# Mutating a minibinder against TnpV

The target is the transposon-encoded protein TnpV from Selenomonas.

Target sequence: MPTGTEHGYWRSICKKYMQEQRADDWRYLLKIGRTDTFLNVVDQKFYEKEYSVPMEEYGVTEELKAKDPMAWIQCYNQVRAQIKERCSRTWKIFAQAMLIYSKRQESKLS

Starting binder sequence: MKVSEEYKKKLSPELFEFAVNRLGFTDEVFEAMADFAKSEGISFQELMQDVYEGVEEEEKEKKK

The two are predicted to dock like this:
């Protein structure tokens, strides 16, 4: 069972979050024309992070696959779920910091 | 975590403490911010300095 995410997943949940729970901040991004830039950065960074994890450090090894293929599949899926869950906890912090950075850059221009 | 110690060396003590204690940065957030700085062509220190200044400006506005 594939447990990875597609490109655009983190963008979609970030957009929904901003529109529903950070509407003032979303309106600001619209005002300065940076909504796509903001969302694409979040999506790119967390997609790359999710798929760059060294699976062998978590026990998902060729050794295990050869000795017990069902355990390998279970471990693989478990590790992917843990990575996605950690990303789900942290992308908001990144997005908030990025928003502050964007506001600061706009302030410098005015 | 060992990733946090790596980023501690890349930032001034003040900015590192700000990132962790005020913004709640985790290892994953540190990595994403550092990669973003590279894509923008600025140092990680410069990025975090701008974030710090942005937070300070917002807090000054709240006190008024």
């Amino acid at each position: 069972m594939p447990t990875g995410t597609e490109h655009g997943y983190w963008r979609s949940i970030c957009k929904k979050y901003m529109q529903e729970q950070r509407a003032d901040d979303w309106r600001y991004l619209l005002k300065i024309g940076r909504t796509d830039t903001f969302l694409n950065v979040v999506d790119q960074k967390f997609y790359e992070k999710e798929y760059s994890v060294p699976m062998e450090e978590y026990g998902v090894t060729e050794e295990l696959k050869a000795k017990d293929p069902m355990a390998w599949i279970q471990c693989y899926n478990q590790v992917r779920a843990q990575i996605k869950e950690r990303c789900s906890r942290t992308w908001k912090i990144f997005a908030q910091a990025m928003l502050i950075y964007s506001k600061r850059q706009e302030s410098k221009l005015s | 975590m060992k990733v946090s110690e790596e980023y501690k060396k890349k930032l001034s003590p003040e900015l590192f403490e700000f990132a962790v204690n005020r913004l709640g940065f985790t290892d994953e957030v540190f990595e994403a911010m550092a990669d973003f700085a590279k894509s923008e062509g600025i140092s990680f220190q410069e990025l975090m300095q701008d974030v710090y200044e942005g937070v300070e400006e917002e807090e000054k506005e709240k006190k008024k």

All structures and binding effects described here are computed, and none has been tested experimentally.

## 1. Leu23Ile and Glu28Lys

Binder Leu23, in helix 2, grazes target Ile93, while Glu28, in helix 3, lies against target Lys49 and forms a salt bridge with Arg86. Grafting Leu23Ile and Glu28Lys onto the starting sequence loosens its predicted grip. Ile23 keeps the light contact, but Lys28 loses the bridge. A positive charge may suit this basic patch poorly, though neither mutation is isolated.

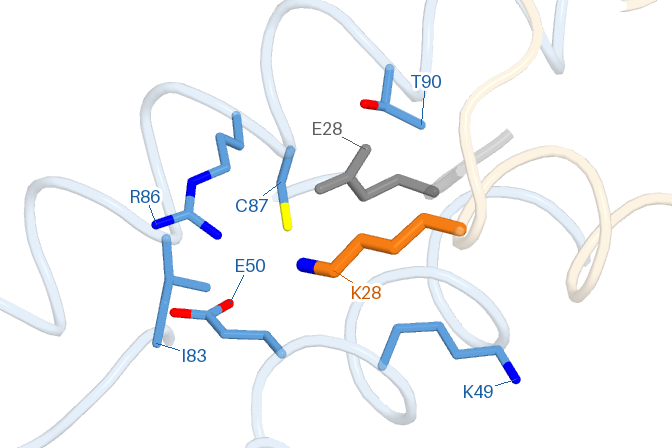
Glu28Lys near target Lys49, Arg86 and Thr90, with the old side chain gray, the new one orange and target residues blue. Dashes in these pictures mark polar contacts in a single prediction; the text goes by what most predictions agree on, which may be fewer bonds.

## 2. Lys10Leu

Binder Lys10, in helix 1, has no lasting target contact. From what the model says, Lys10Leu likely has little effect on binding. Leucine also stays clear of the target, and the starting design remains the parent sequence.

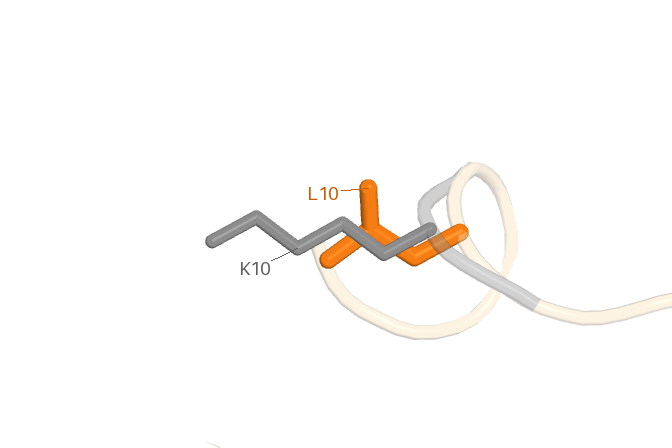
Lys10Leu, with no target residue near enough to draw.

## 3. Glu57Lys

In binder helix 4, Glu57 forms a salt bridge with target Arg104. Here Glu57Lys keeps predicted binding steady and is not retained. Lysine hydrogen-bonds to target Ser107 instead, so either that bond compensates or the bridge contributes little.

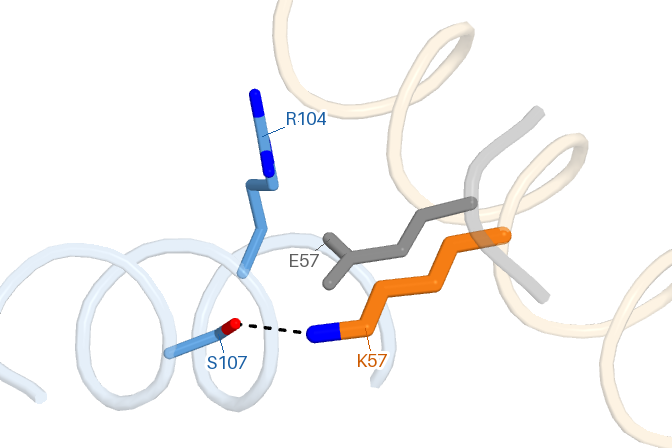
Glu57Lys beside target Arg104 and Ser107.

## 4. Ser39Gln

Ser39, in binder helix 3, only brushes target Lys45. Grafting Ser39Gln onto the parent sequence improves its modeled grip, and the mutation is carried forward. Gln39 hydrogen-bonds to Lys45, which also gains a salt bridge with binder Asp35. The longer amide side chain probably helps organize polar contacts around this lysine.

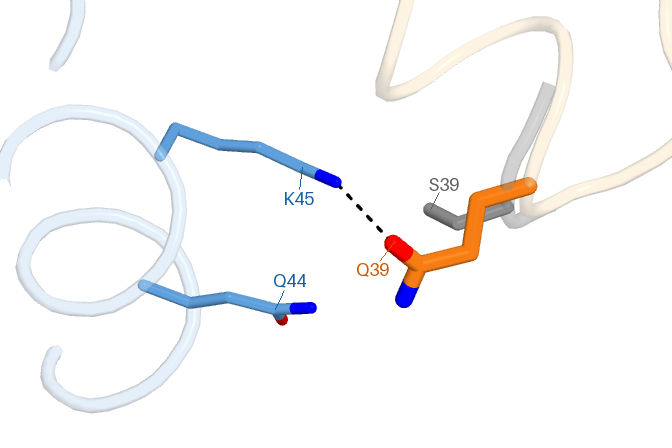
Ser39Gln beside target Gln44 and Lys45.

## 5. Asp50Asn

Binder Asp50, in helix 4, rests against target Tyr101, hydrogen-bonds to Gln105 and pairs with the charge of Lys108. According to the model, Asp50Asn likely diminishes binding. Asparagine keeps all three partners, but the salt bridge becomes a hydrogen bond. Since the shape hardly changes, the negative charge appears to matter.

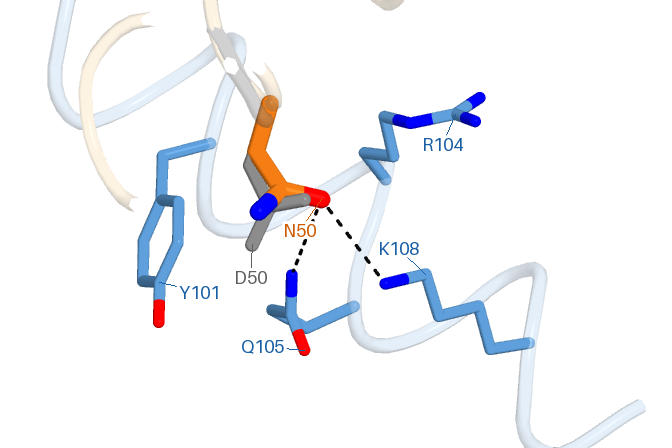
Asp50Asn among target Tyr101, Arg104, Gln105 and Lys108.

## 6. Glu31Lys and Glu58Ala

Binder Glu31 (helix 3) and Glu58 (helix 4) form salt bridges with target Lys49 and Lys103, respectively. Here Glu31Lys with Glu58Ala lowers predicted binding. Both bridges disappear, as does the one from binder Asp35 to target Lys45. Poorer charge complementarity is a plausible cause, with each mutation's share unknown.

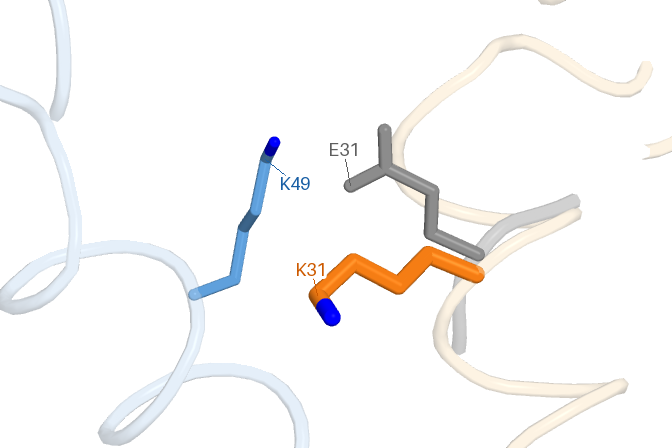
Glu31Lys beside target Lys49.

## 7. Glu53Pro

Glu53, within binder helix 4, lies along target Arg104 in a salt bridge. Grafting Glu53Pro onto the parent sequence greatly loosens its predicted grip. The variant cannot be placed reliably on the target. Proline lacks the backbone hydrogen a helix needs, so it probably distorts helix 4 besides removing the charge.

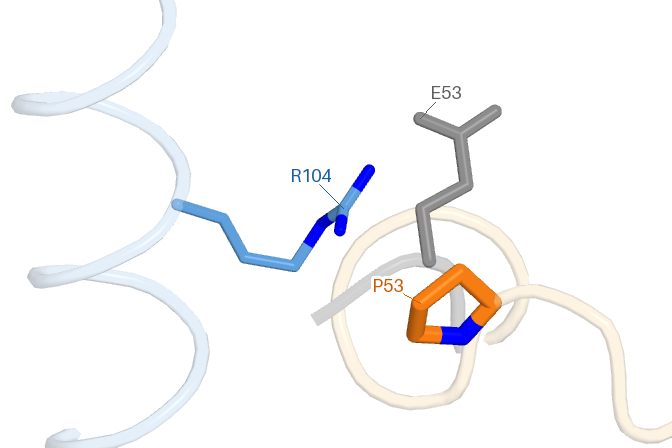
Glu53Pro with target Arg104.

## 8. Ala32Met and Leu47Tyr

Binder Ala32 (helix 3) sits against target Phe94, and Leu47 (helix 4) against target Tyr101. From what the model says, Ala32Met with Leu47Tyr likely diminishes binding. Tyr47 still meets Tyr101, and Met32 adds target Lys45, Phe46 and Lys49, but binder Thr26, Val29 and Glu31 each lose a contact. Either larger side chain may crowd the interface.

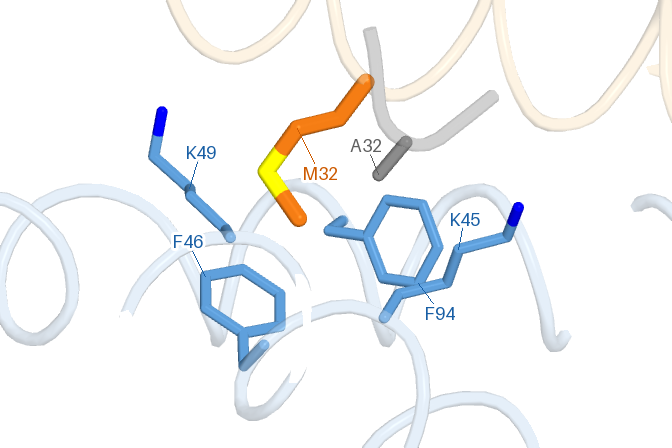
Ala32Met among target Lys45, Phe46, Lys49 and Phe94.

## 9. Phe25Glu and Leu47Gln

Phe25, in a binder loop, covers target Ile93 and Ala97, while binder Leu47 meets target Tyr101. Here Phe25Glu with Leu47Gln sharply lowers predicted binding. No dependable bound arrangement emerges. Burying polar groups against these largely nonpolar residues is probably costly, though either mutation could dominate.

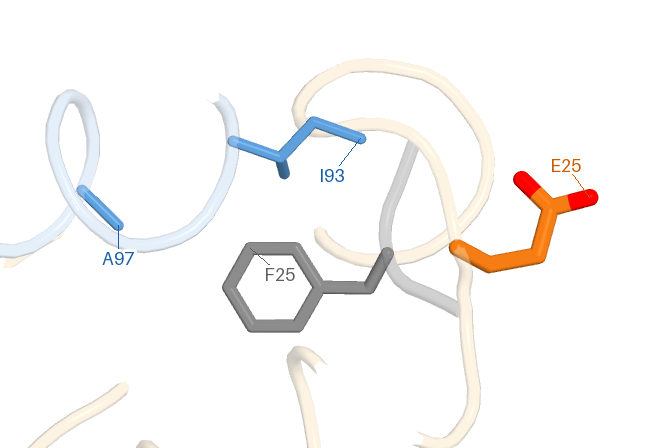
Phe25Glu, overlaid on the parent sequence's pose, with target Ile93 and Ala97.

## 10. Glu57Gln

Binder Glu57 still pairs with target Arg104. Grafting Glu57Gln onto the parent sequence leaves its modeled grip essentially unchanged, and glutamate stays. Gln57 makes no persistent target contact, suggesting that this bridge is dispensable, perhaps because binder Glu53 also engages Arg104.

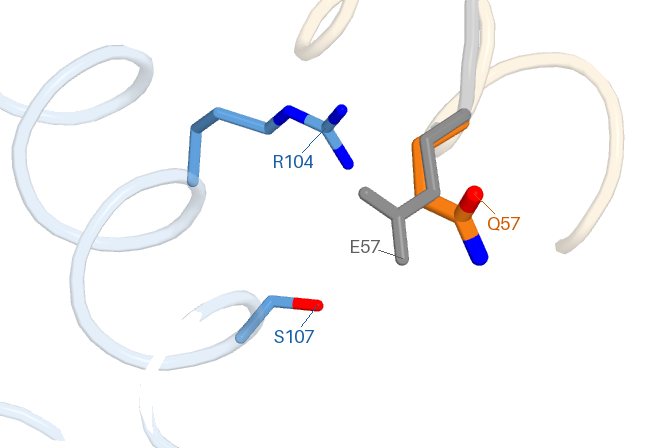
Glu57Gln near target Arg104 and Ser107.

## 11. Ala32Thr and Lys62Ala

Binder Ala32 touches target Phe94, whereas Lys62, late in helix 4, has no stable target partner. The model indicates that Ala32Thr with Lys62Ala likely enhances binding, and both join the parent sequence.

Thr32 nestles among target Lys45, Phe46, Lys49 and Phe94, hydrogen-bonding to Lys49. Binder Glu28 gains a bridge to Lys49 and Gln39 a hydrogen bond to target Gln44, although binder Thr26 and Val29 each lose a contact. Threonine's methyl and hydroxyl plausibly suit this partly aromatic, partly charged site. Ala62 stays off the target, but its contribution cannot be excluded.

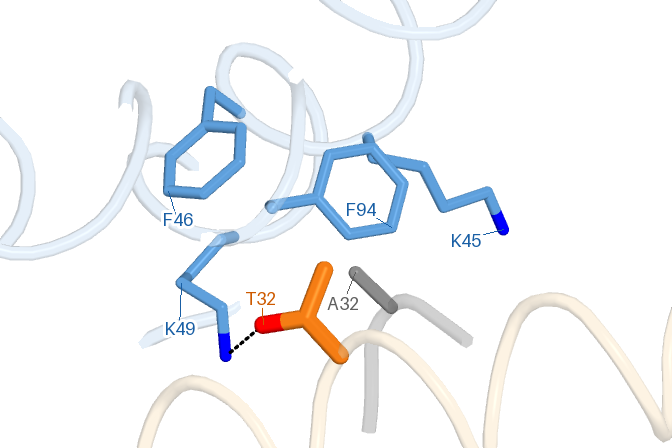
Ala32Thr among target Lys45, Phe46, Lys49 and Phe94.

## 12. Glu31Asp

Binder Glu31 forms a salt bridge with target Lys49. Here Glu31Asp keeps computed binding steady and is not adopted. The shorter aspartate only skims Lys49, a loss that may be cheap because binder Glu28 and Thr32 also hold that lysine.

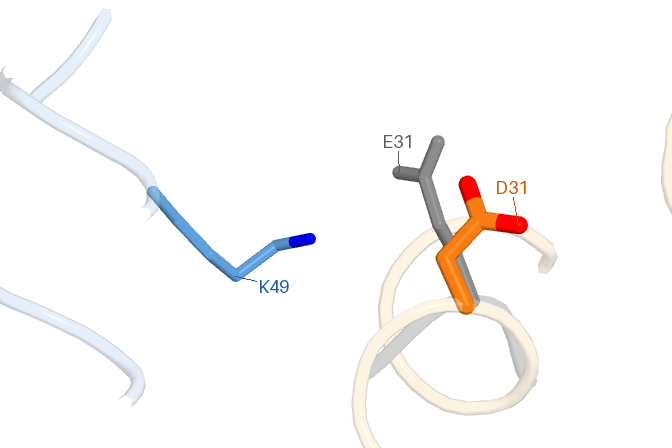
Glu31Asp beside target Lys49.

## 13. Thr32Leu and Leu47Ala

Binder Thr32 sits by target Phe94 and hydrogen-bonds to Lys49, while binder Leu47 leans on target Tyr101. Grafting Thr32Leu and Leu47Ala onto the parent sequence loosens its predicted grip. Leu32 keeps the same neighbors without the hydrogen bond, Ala47 scarcely reaches Tyr101, and binder Met33 loses target Ala97 and Met98. Extra bulk at 32, lost packing at 47, or both may be responsible.

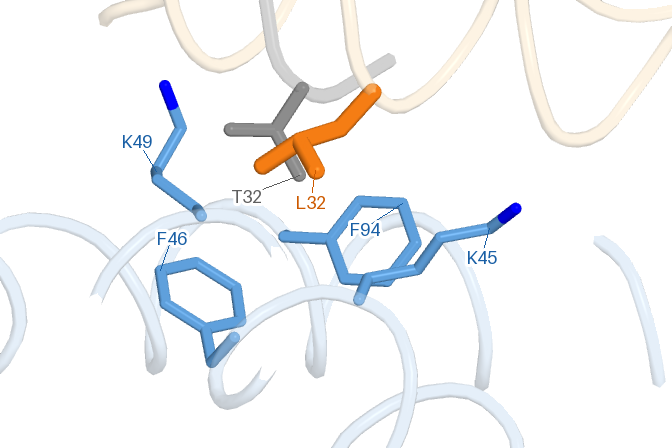
Thr32Leu among target Lys45, Phe46, Lys49 and Phe94.

## 14. Val55Phe and Glu57Gln

In binder helix 4, Val55 contacts target Ile100, and Glu57 now engages target Arg104 and Ser107. From what the model says, Val55Phe with Glu57Gln likely has little effect on binding, and neither is kept. Phe55 still meets Ile100, while Gln57 retains only glancing contacts. Position 55 seems to have room for a larger hydrophobic group.

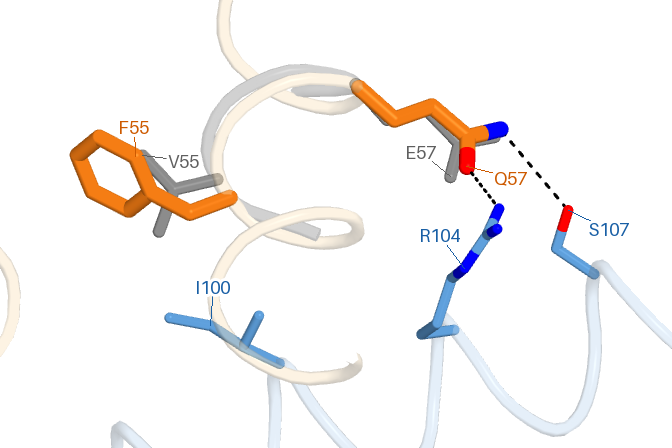
Val55Phe and Glu57Gln with target Ile100, Arg104 and Ser107.

## 15. Glu28Gln

Binder Glu28 bridges to target Lys49 and Arg86 and touches Thr90. Here Glu28Gln keeps predicted binding steady, leaving the parent sequence in place. Gln28 trades both bridges for a hydrogen bond to Thr90. Binder Asp35 switches from target Lys45 to Lys49, and binder Thr32 loses its hydrogen bond. This polar network seems able to rearrange at little cost.

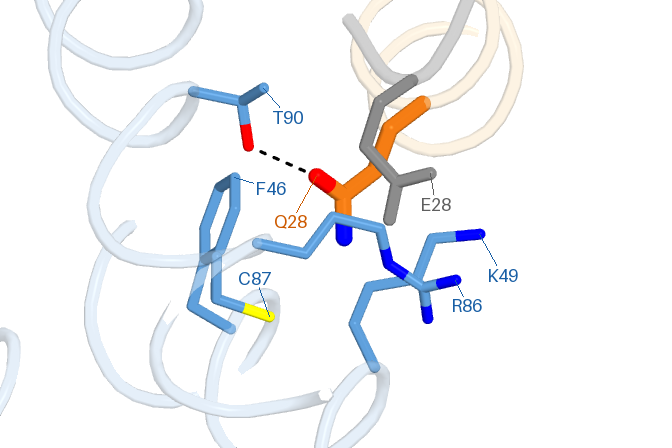
Glu28Gln near target Lys49, Arg86 and Thr90.

## 16. Phe36Tyr

Phe36, in binder helix 3, lies among target Val41, Lys45, Met98 and Tyr101. Grafting Phe36Tyr onto the parent sequence leaves its expected grip about the same, so phenylalanine stays. Tyrosine retains only Val41 and Met98, which may be the ring's more important partners.

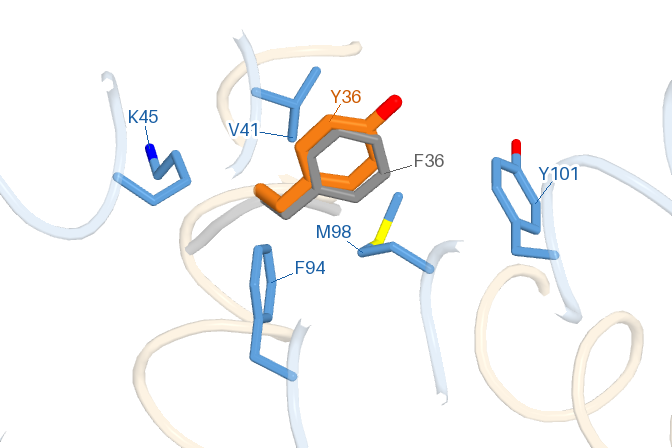
Phe36Tyr among target Val41, Lys45, Met98 and Tyr101.

## 17. Met33Phe and Gln39Ser

In binder helix 3, Met33 presses against target Phe94, Ala97 and Met98, while Gln39 hydrogen-bonds to target Gln44 and Lys45. By the model's estimate, Met33Phe with Gln39Ser likely diminishes binding. Phe33 keeps the same partners, and Ser39 bonds only to Lys45. Losing glutamine's reach would fit variant 4, but the rigid ring at 33 may also contribute.

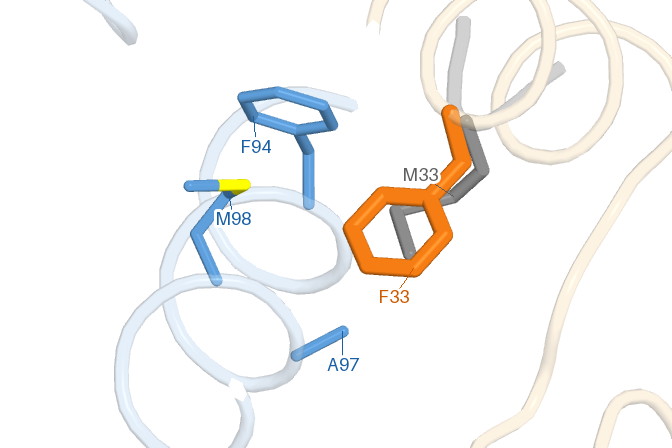
Met33Phe against target Phe94, Ala97 and Met98.

## 18. Val51Ser

Val51, in binder helix 4, lightly contacts target Ala97, Ile100 and Tyr101. Here Val51Ser lowers predicted binding. Serine no longer reaches Ala97, and binder Asp50, Glu53 and Glu57 each lose a contact. Valine's nonpolar bulk may help seat the helix despite its faint direct contacts.

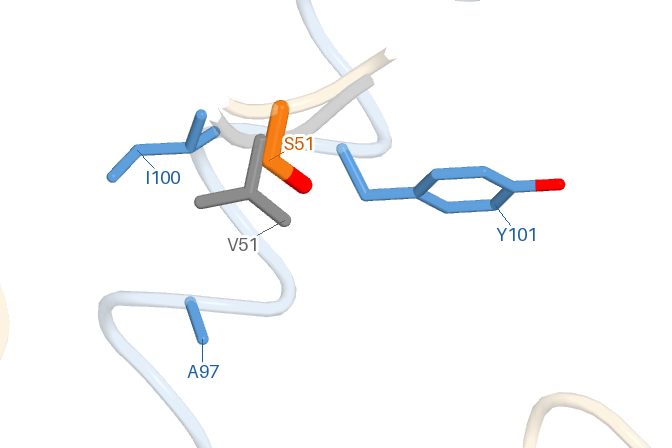
Val51Ser near target Ala97, Ile100 and Tyr101.

## The final design and what TnpV wants

The best design is variant 11, carrying Ala32Thr, Ser39Gln and Lys62Ala. Its predicted binding is far better than that of the starting sequence.

Final binder sequence: MKVSEEYKKKLSPELFEFAVNRLGFTDEVFETMADFAKQEGISFQELMQDVYEGVEEEEKEAKK

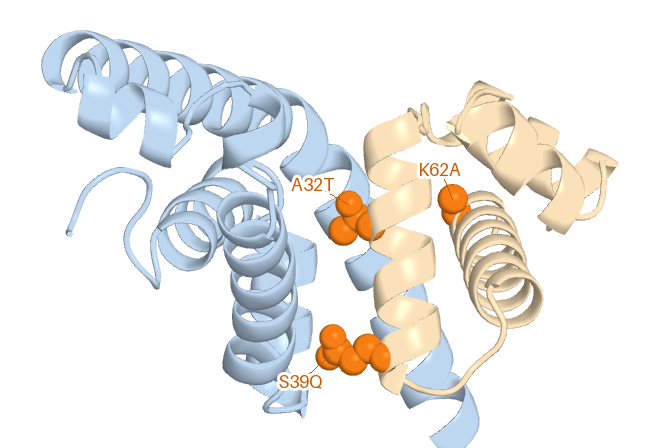
The final complex, with the target pale blue, the binder pale orange and the mutated side chains as orange spheres.

The predictions favor a hydrophobic center, with binder Phe25, Val29, Met33, Phe36, Ile42, Leu47 and Val55 covering the target's helical face from Ile93 to Tyr101, apparently supported by binder Val51. Tyrosine at 36 and phenylalanine at 55 are tolerated without gain. Toward target Gln44, Lys45 and Lys49, they favor glutamine at binder position 39 and, less certainly, a compact threonine at 32.

Around this center, the predictions favor acidic side chains facing the target's lysines and arginines, most clearly binder Asp50 opposite target Lys108. Binder Glu53 and Glu58 also form bridges, though their charges are never tested in isolation, while the bridges from 28, 31 and 57 can each be lost with little predicted cost.

The modeled results argue against proline at binder position 53, serine at 51 and asparagine at 50. With less certainty, because these mutations come in pairs, they also discourage lysine at 28 or 31, bulky residues at 32, a charge at 25 and replacing Leu47.